A tryptophan, the largest of the amino acids, sits on a strand near the start of this target, the ribosomal-protein-S5p-alanine acetyltransferase of Streptococcus. Its partner here is a 94-residue minibinder.

Target sequence: MKAPLGVWAICSQDNQEMIGSIKFEKIDEIKKEAEIGYFLKKDSWSQGFMTEVVTKLCQLSFEEFGLKQLSIITHLENQASQKVALKSGFNLVRQFKGSDRYTRKMRDYLEFRYIKGEFNE

Starting binder: SIIIVIEFPWGDFLFDLWQKAIDLVYKFQDRDEDDDDDDDEDEVYKFLNIVYEFVQNGETFDEEDEEEFEELFEEIEDDDEDAEKFLRKDFERP

Predicted complex (target, then binder):
């Protein structure tokens, strides 16, 4: 099994243009768990693209990379990311407060988890 | 059309630089709507596309290419002094 590189480009199949990226924010090699982060250009939002990508990464993570769990952590205000997590089969497991590493504001976060076996038992 | 997820080639330089760029996109996308966020985000996308096309074309990568990519990225960082605060921890690699 190939160790994950942890960063991928998301590209339109039609013209090969990059429209976003997905990556592992953290990997716990002992627990075989990883947190994923992602973005798409605003022009590409709301078309199911990220859900497709996240679903594919889950399959690769469980089948090829040997991971047992994935998580998505997103801001309470980020409805688009929350929808992606839910549509990709993740379950909301907690809400917590933390400092946003980018803006330094205290913000509410949601944590979503997907455990191997919930898709294909 | 189907979205292709392209595996990023293994290499500490490109990997690190790409992760820093993604962190900037996260920052810029956190502010939706009304502001000048499109301009800042577009610069990051231009950089990411340059790296992506380089990787996809299978071009040989040397120290001059590394310096060129660093200069491009520094131009983006100079527009936003807080960008350096968003550096992410590396993957677990010995």

All structures and binding outcomes here are computational estimates, and none has been measured. Each round mutates the incumbent, the best binder so far, which only an improvement can displace.

Round 1 tries I2M+W10P+Q29K+F86I. The starting binder has no reliable placement on the target, so its residues have no known partners. Carrying these mutations, it is predicted to bind less readily and remains unplaced. Proline in place of tryptophan removes a large ring and stiffens a loop, but no contacts explain the decline.

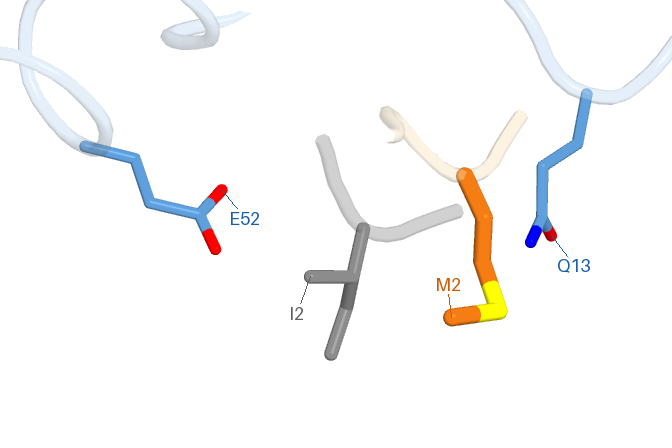
I2M near target Q13 and E52, with the old side chain gray, the new one orange and target residues blue. In every panel, a dashed line is a polar contact in that particular model; the discussion ignores those that don't recur across predictions.

Round 2 brings P9D+E33K+D37K, at two loop positions and one in helix 2, all without known partners. The variant is predicted to match the incumbent. Turning two acids into lysines trims the binder's large negative charge, yet no dependable pose emerges.

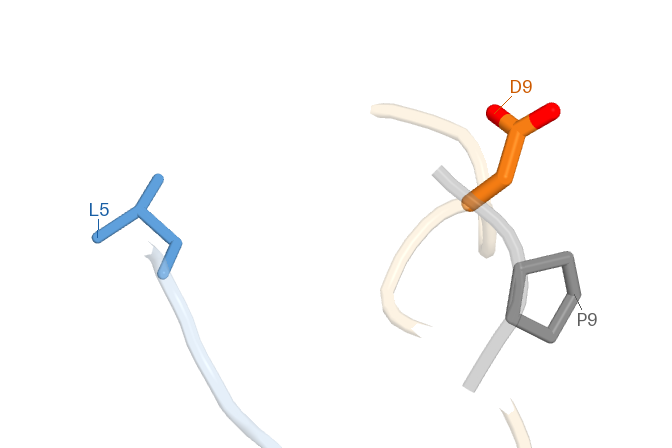
P9D with target L5.

Round 3 applies I2Y+Y26T+Y52N to an unplaced loop isoleucine and tyrosines in helices 1 and 2. The computed effect is unfavorable. Both helices trade a ring for a small polar group less suited to helices, though the pose stays too uncertain to give a cause.

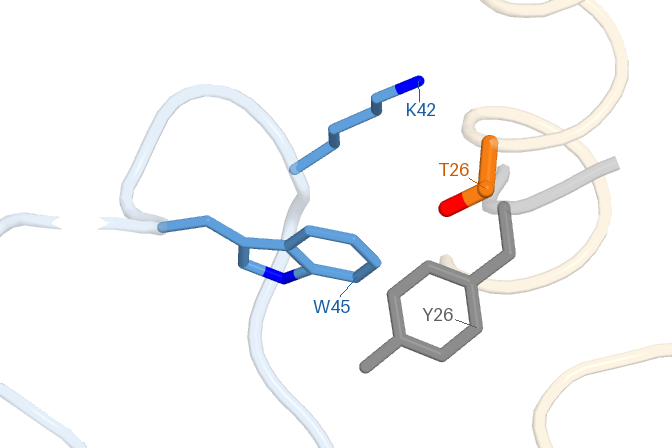
Y26T with target K42 and W45, the old binder laid onto the new pose.

Round 4 revisits two of those unassigned positions with I2H+Y52S. Predicted binding worsens, again without a settled pose. Both substitutes are more polar and may offer less surface worth burying.

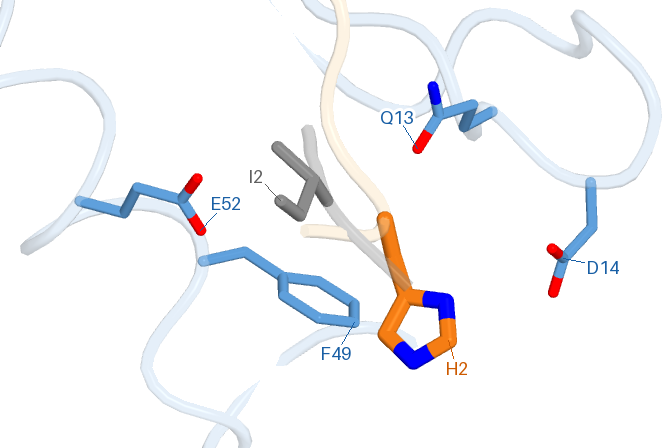
I2H with target Q13, D14, F49 and E52.

Round 5 tests F15I+D38P+F86K, in helices 1, 2 and 4, where the old residues have no established contacts. The change is about neutral for modelled binding. Binder I15 now rests against target L5, while the other two find no lasting partner. That hydrophobic touch does not earn a place, and the starting binder stays.

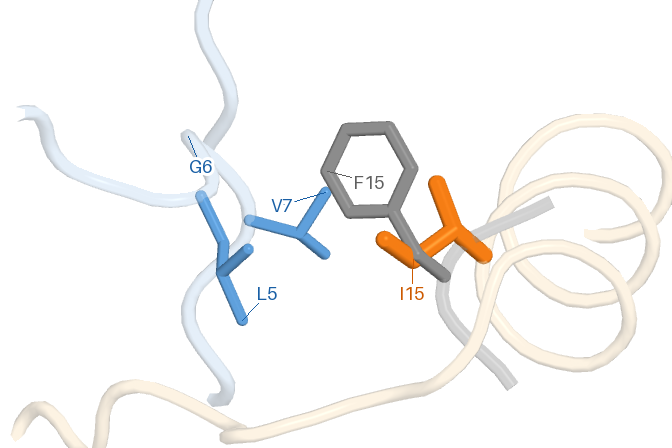
F15I with target L5, G6 and V7.

Round 6 enlarges two unplaced residues of helix 1 with V25I+Q29W. Next to the incumbent, the variant is expected to bind worse. The added hydrophobic bulk produces no trustworthy pose.

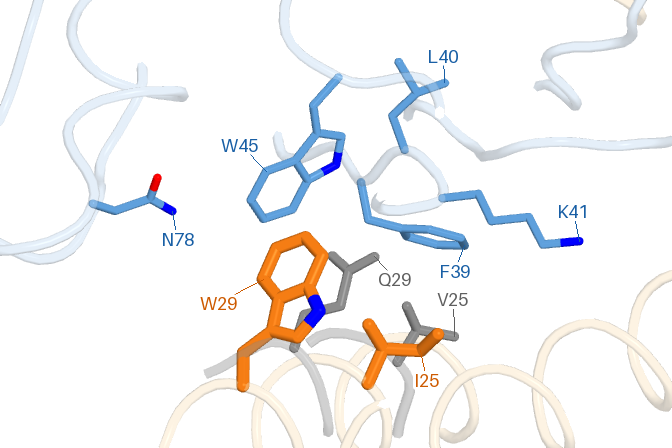
Q29W and V25I with target F39, L40, K41, W45 and N78.

Round 7 puts Y45W+L48W+N49L into helix 2, whose contacts are likewise unknown. The binder is predicted to engage the target less readily. No clear pose appears; large rings generally pay off only where there is room to bury them.

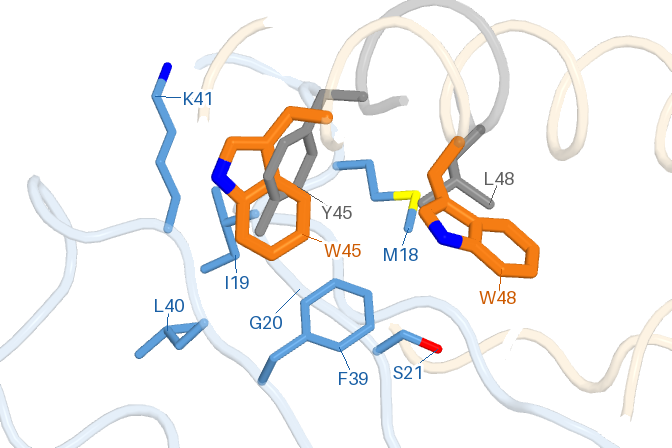
Y45W and L48W with target M18, I19, G20, S21, F39, L40 and K41.

Round 8 makes D23E+L48D, in helices 1 and 2, with no prior contacts to compare. This binder underperforms the incumbent in the model and stays unplaced. Swapping leucine for a charge is the harsher mutation, but its effect is not isolated.

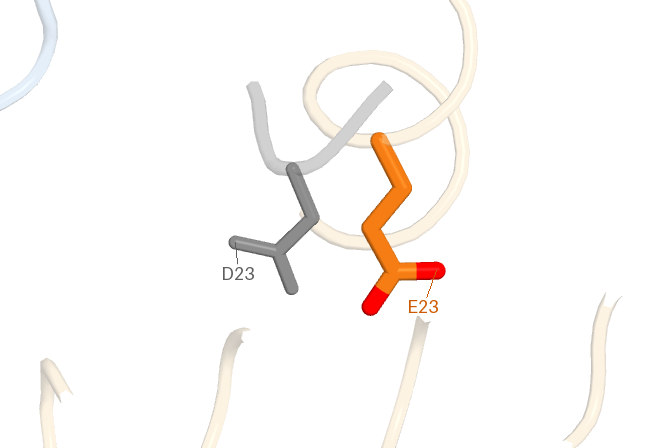
D23E, with the old binder laid onto the new pose and no target residue close enough to draw.

Round 9 spreads I2A+E41R+L48W+F86I over the opening loop and helices 2 and 4, still without assigned partners. The prediction is unfavorable, and no reliable interface exists to explain it.

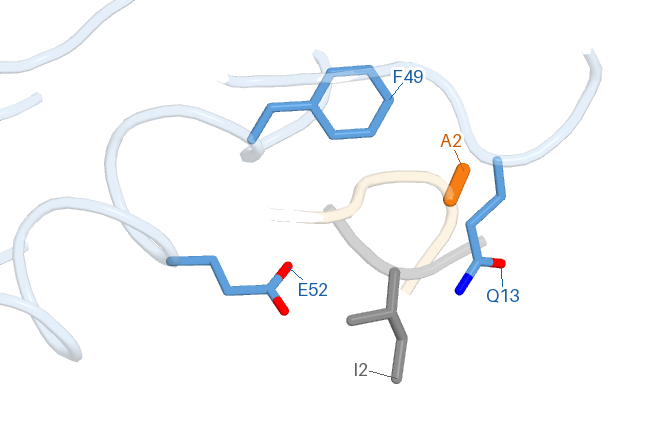
I2A with target Q13, F49 and E52.

Round 10 introduces I22K+Y26M+E92W, replacing two unplaced residues of helix 1 and one near the tail. Predicted binding improves greatly, and this variant becomes the incumbent. It has a definite pose: binder K22 forms a salt bridge with target E25 and lies against target F39. Binder M26 only grazes target Y38 and N78, and binder W92 has no regular partner. Lysine plausibly suits this spot because its hydrocarbon stem can cover a ring while its tip meets an acid, though the three mutations share the credit.

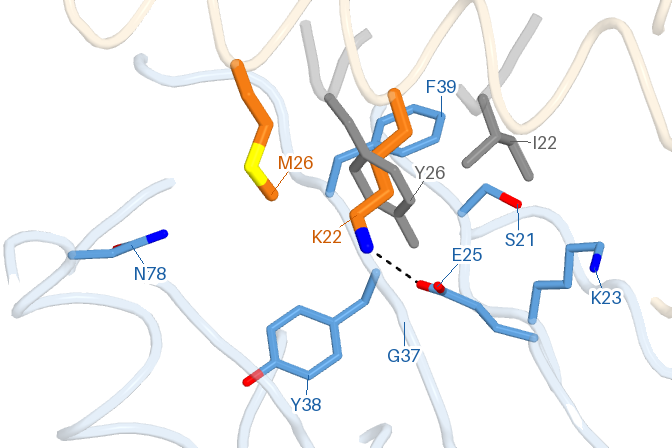
Y26M and I22K with target S21, K23, E25, G37, Y38, F39 and N78.

Round 11 tries I2M+K22R+D23A. Binder I2 touches target F49 and makes a backbone hydrogen bond with target Q13; binder K22 holds target E25 and F39; binder D23 pairs with target R101. The change is computed to be roughly neutral and is not kept. Methionine and arginine preserve their predecessors' contacts, while alanine trades the salt bridge for packing on target Y102. Binder Q19 and Q29 gain hydrogen bonds as binder W18 leaves target E25, so gains and losses may cancel.

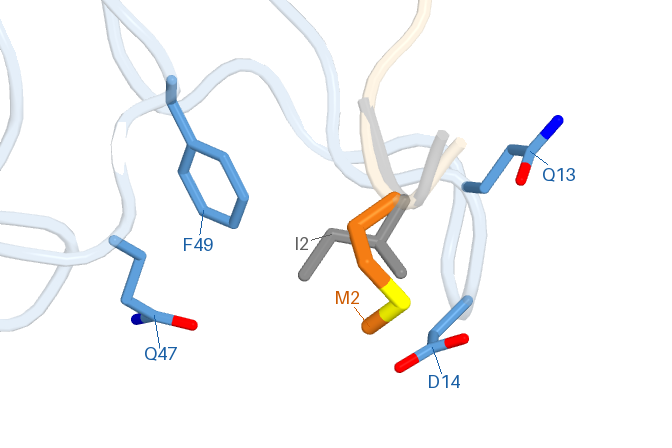
I2M with target Q13, D14, Q47 and F49.

Round 12 tests Y45F+E63K. Binder Y45, in helix 2, packs against target I19, F39 and K41 and hydrogen-bonds to the backbone of that lysine; binder E63, in helix 3, has no steady partner. The variant is predicted to bind better than the incumbent and replaces it. Binder F45 keeps the packing without the hydrogen bond, suggesting that the ring matters more than the hydroxyl. Binder F15 gains target E25, and binder D23 and L24 reach target Y102. Binder K63 makes no lasting contact, but its charge could contribute.

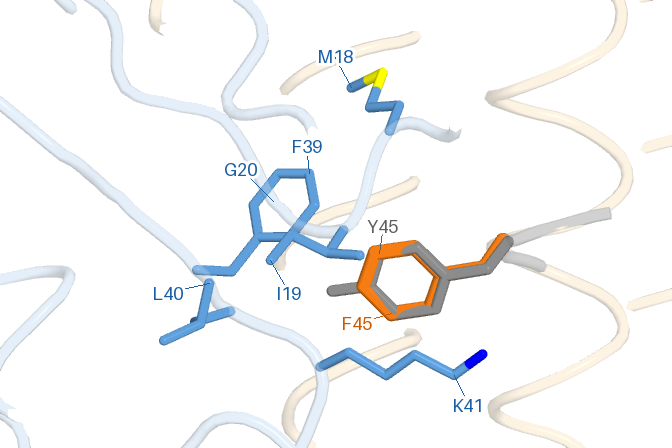
Y45F with target M18, I19, G20, F39, L40 and K41.

Round 13 brings I6H+K22F+V25L. Binder I6, in the strand, pairs backbones with target A9; binder K22 bridges to target E25; and both K22 and V25 of the binder lean on target F39. So mutated, the binder is expected to bind far less readily. Binder H6 keeps the pairing and adds target C11, and binder L25 stays on target F39. Binder F22 spreads over target S21, K23, G37, Y38 and F39 but cannot form the salt bridge. That loss may matter, along with binder F8 losing its packing on target V7 and M18.

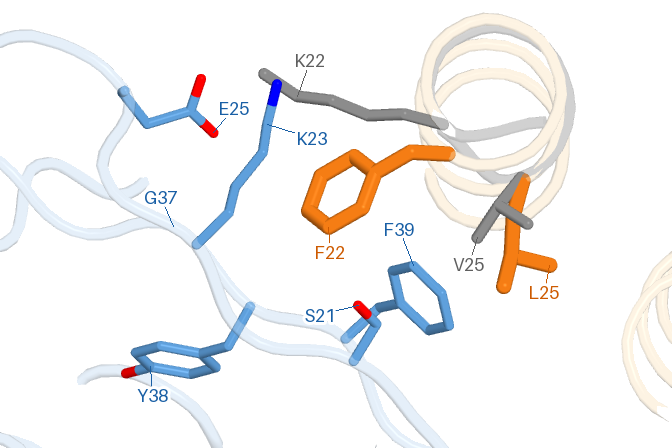
K22F and V25L with target S21, K23, E25, G37, Y38 and F39, the old binder laid onto the new pose.

Round 14 alters helix 2 with D42E+N49I+Y52F. Binder D42 forms a salt bridge with target K41. Binder N49 touches target E17 and M18, hydrogen-bonding to the latter's backbone, and binder Y52 covers target A9, C11 and M18. In the model, the variant falls short of the incumbent. Binder E42 loses the bridge, I49 retains only packing on target M18, and F52 trades target C11 for V7. The binder's first residues also loosen. The lost polar links are a plausible cost: even an acid one carbon longer can miss its partner.

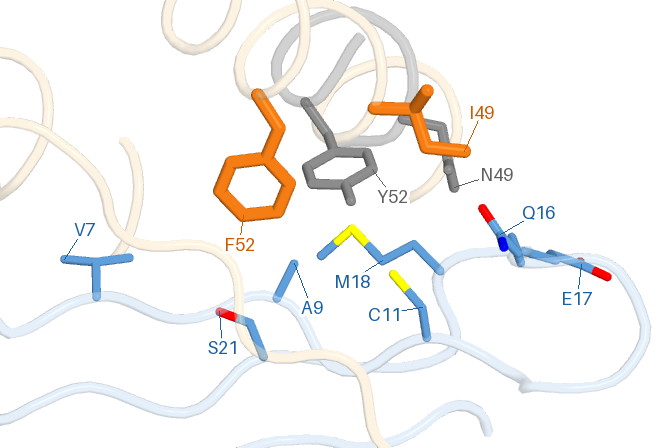
Y52F and N49I with target V7, A9, C11, Q16, E17, M18 and S21.

Round 15 applies I2A+F15L+L48A. Binder I2 has its backbone bond to target Q13, binder F15 lies on target K23 and E25, and binder L48 sits on target M18 and F39. The computed effect is strongly unfavorable. Binder A2 keeps its bond and touches target F49, but binder L15 merely brushes target V7 and K23, and binder A48 scarcely reaches target M18. Shrinking these two helical side chains probably leaves gaps in the packing.

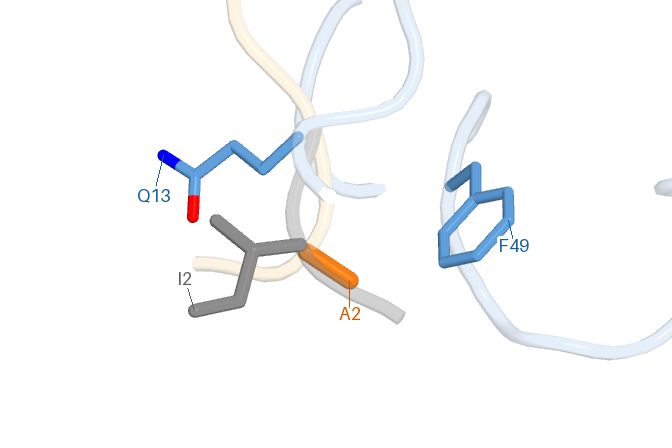
I2A with target Q13 and F49.

Round 16 pairs V5M+F61S. Binder V5, in the strand, touches target W8 and V53, while binder F61, in a loop, has no stable contact with the target. Predicted binding worsens sharply. Binder M5 extends to target K56 and L57, but the pose shifts, and binder F8 loses its packing on target A9 and M18. Binder F61 may support the binder's own fold, although this pair alone cannot assign the blame.

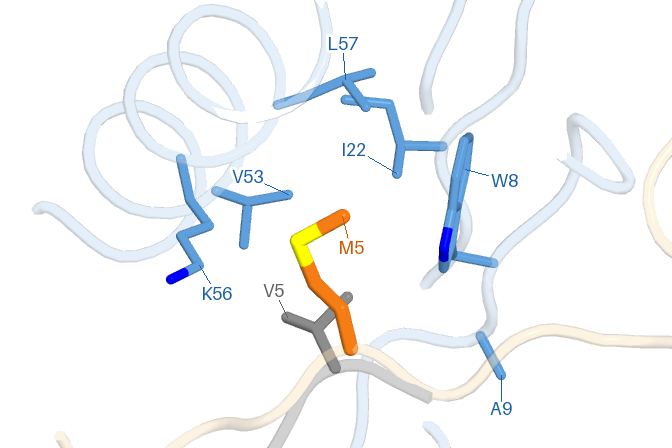
V5M with target W8, A9, I22, V53, K56 and L57.

Round 17 reworks the strand and its lead-in with I2M+I4T+V5M+E7P. Binder I2 and I4 bond to the backbones of target Q13 and C11, respectively, with I4 also touching Q13. Binder V5 contacts target W8 and V53, and binder E7 packs on target L5 and W8 and hydrogen-bonds to the L5 backbone. The change helps predicted binding, and all four mutations are carried forward.

Binder M2 and T4 keep the backbone bonds, M2 adds target F49, and P7 rests on target W8 alone. Binder M5 again reaches target K56 and L57, while binder F15 and W18 gain target V7. Threonine suits strands, and proline may steady this one's end. Since V5M appears in both a loss and a gain, its companions probably decide the result, which casts suspicion on F61S in round 16.

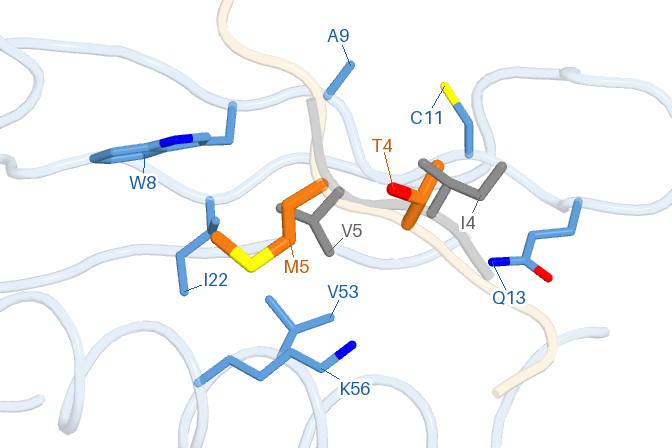
V5M and I4T with target W8, A9, C11, Q13, I22, V53 and K56.

Round 18 tries I3T+K22F. Binder I3, in the strand, packs on target I10, F49 and E52, and binder K22 still holds target E25 and F39. Against the incumbent, this variant is modelled to bind worse. Binder T3 keeps target I10 and F49, adds V53, and hydrogen-bonds with target Q13, E52 and K56. Binder F22 again packs broadly without the salt bridge, and binder W18 loses target I22, K23 and E25. Both declines with K22F suggest that extra contacts cannot replace the charge pair, though the mutation is never tested alone.

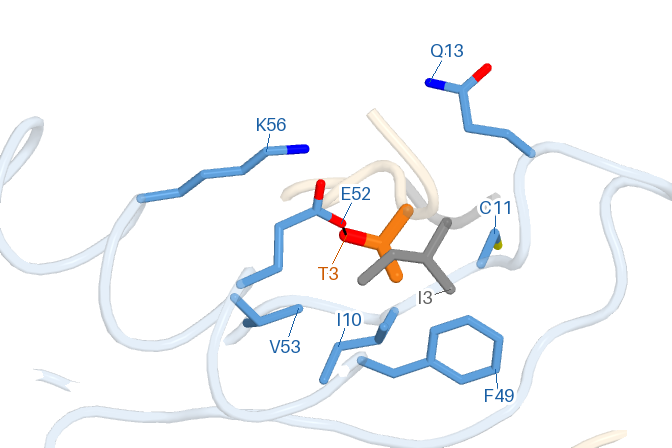
I3T with target I10, C11, Q13, F49, E52, V53 and K56.

Round 19 makes W18Y+K27R+N49R. Binder W18, in helix 1, spans target V7, S21, I22, K23, E25, G37 and F39 and hydrogen-bonds to S21. Binder K27 touches target Y102, and binder N49 packs on target M18 and bonds to its backbone. The binder is predicted to bind far less readily, and no dependable pose survives. Tyrosine may be too small to replace so broad an anchor, though either arginine could also disturb the fit.

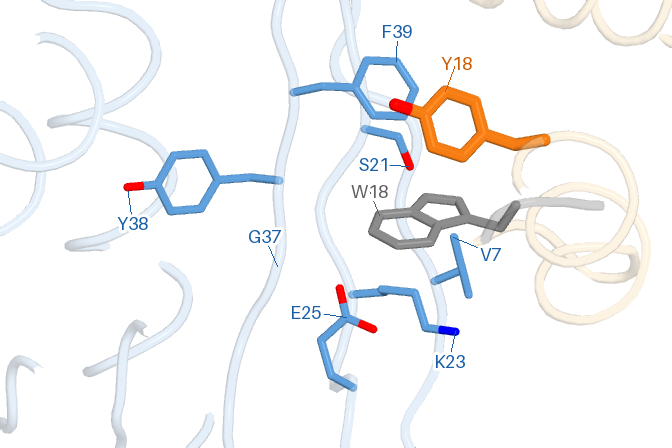
W18Y with target V7, S21, K23, E25, G37, Y38 and F39.

The best design overall is the round 17 binder, carrying I2M+I4T+V5M+E7P+I22K+Y26M+Y45F+E63K+E92W. It has a confidently modelled interface and is predicted to bind far better than the start.

Final binder: SMITMIPFPWGDFLFDLWQKAKDLVMKFQDRDEDDDDDDDEDEVFKFLNIVYEFVQNGETFDKEDEEEFEELFEEIEDDDEDAEKFLRKDFWRP

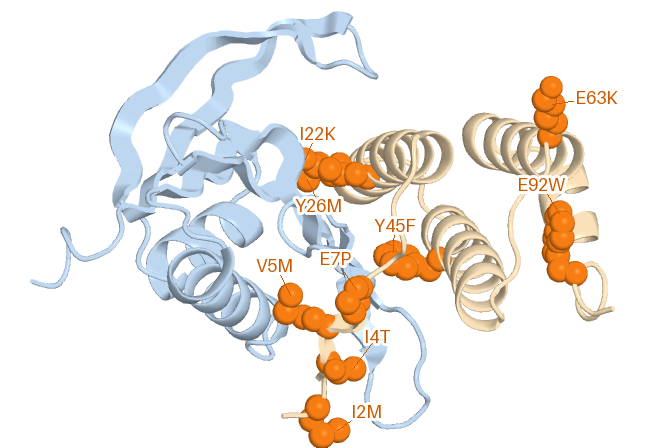
The whole final complex, with the target pale blue, the binder pale orange and side chains that differ from the start as orange spheres.

For this target, the predictions favor a binder whose positions 2, 4, 6 and 8 pair backbones with target Q13, C11, A9 and V7. Between them, hydrophobic side chains at binder positions 3, 5 and 7 cover target I10, F49, V53 and W8. In helix 1, they favor aromatic rings at 15 and 18, especially tryptophan at 18, and a long positive side chain at 22, lysine or arginine, facing target E25 and F39. Acids at binder positions 23 and 30 meet target R101 and R107, though the first appears dispensable. In helix 2, the preferred set is phenylalanine at 45 and leucine at 48 against target F39, with asparagine at 49 and tyrosine at 52 around target M18.

With every mutation judged in company, the cautions are inferences. The predictions discourage shrinking binder F15, W18 or L48, trading the charge at 22 for a ring, giving up the backbone hydrogen bond made by binder N49, and assuming that a residue such as binder F61 is expendable because it has no steady contact with the target.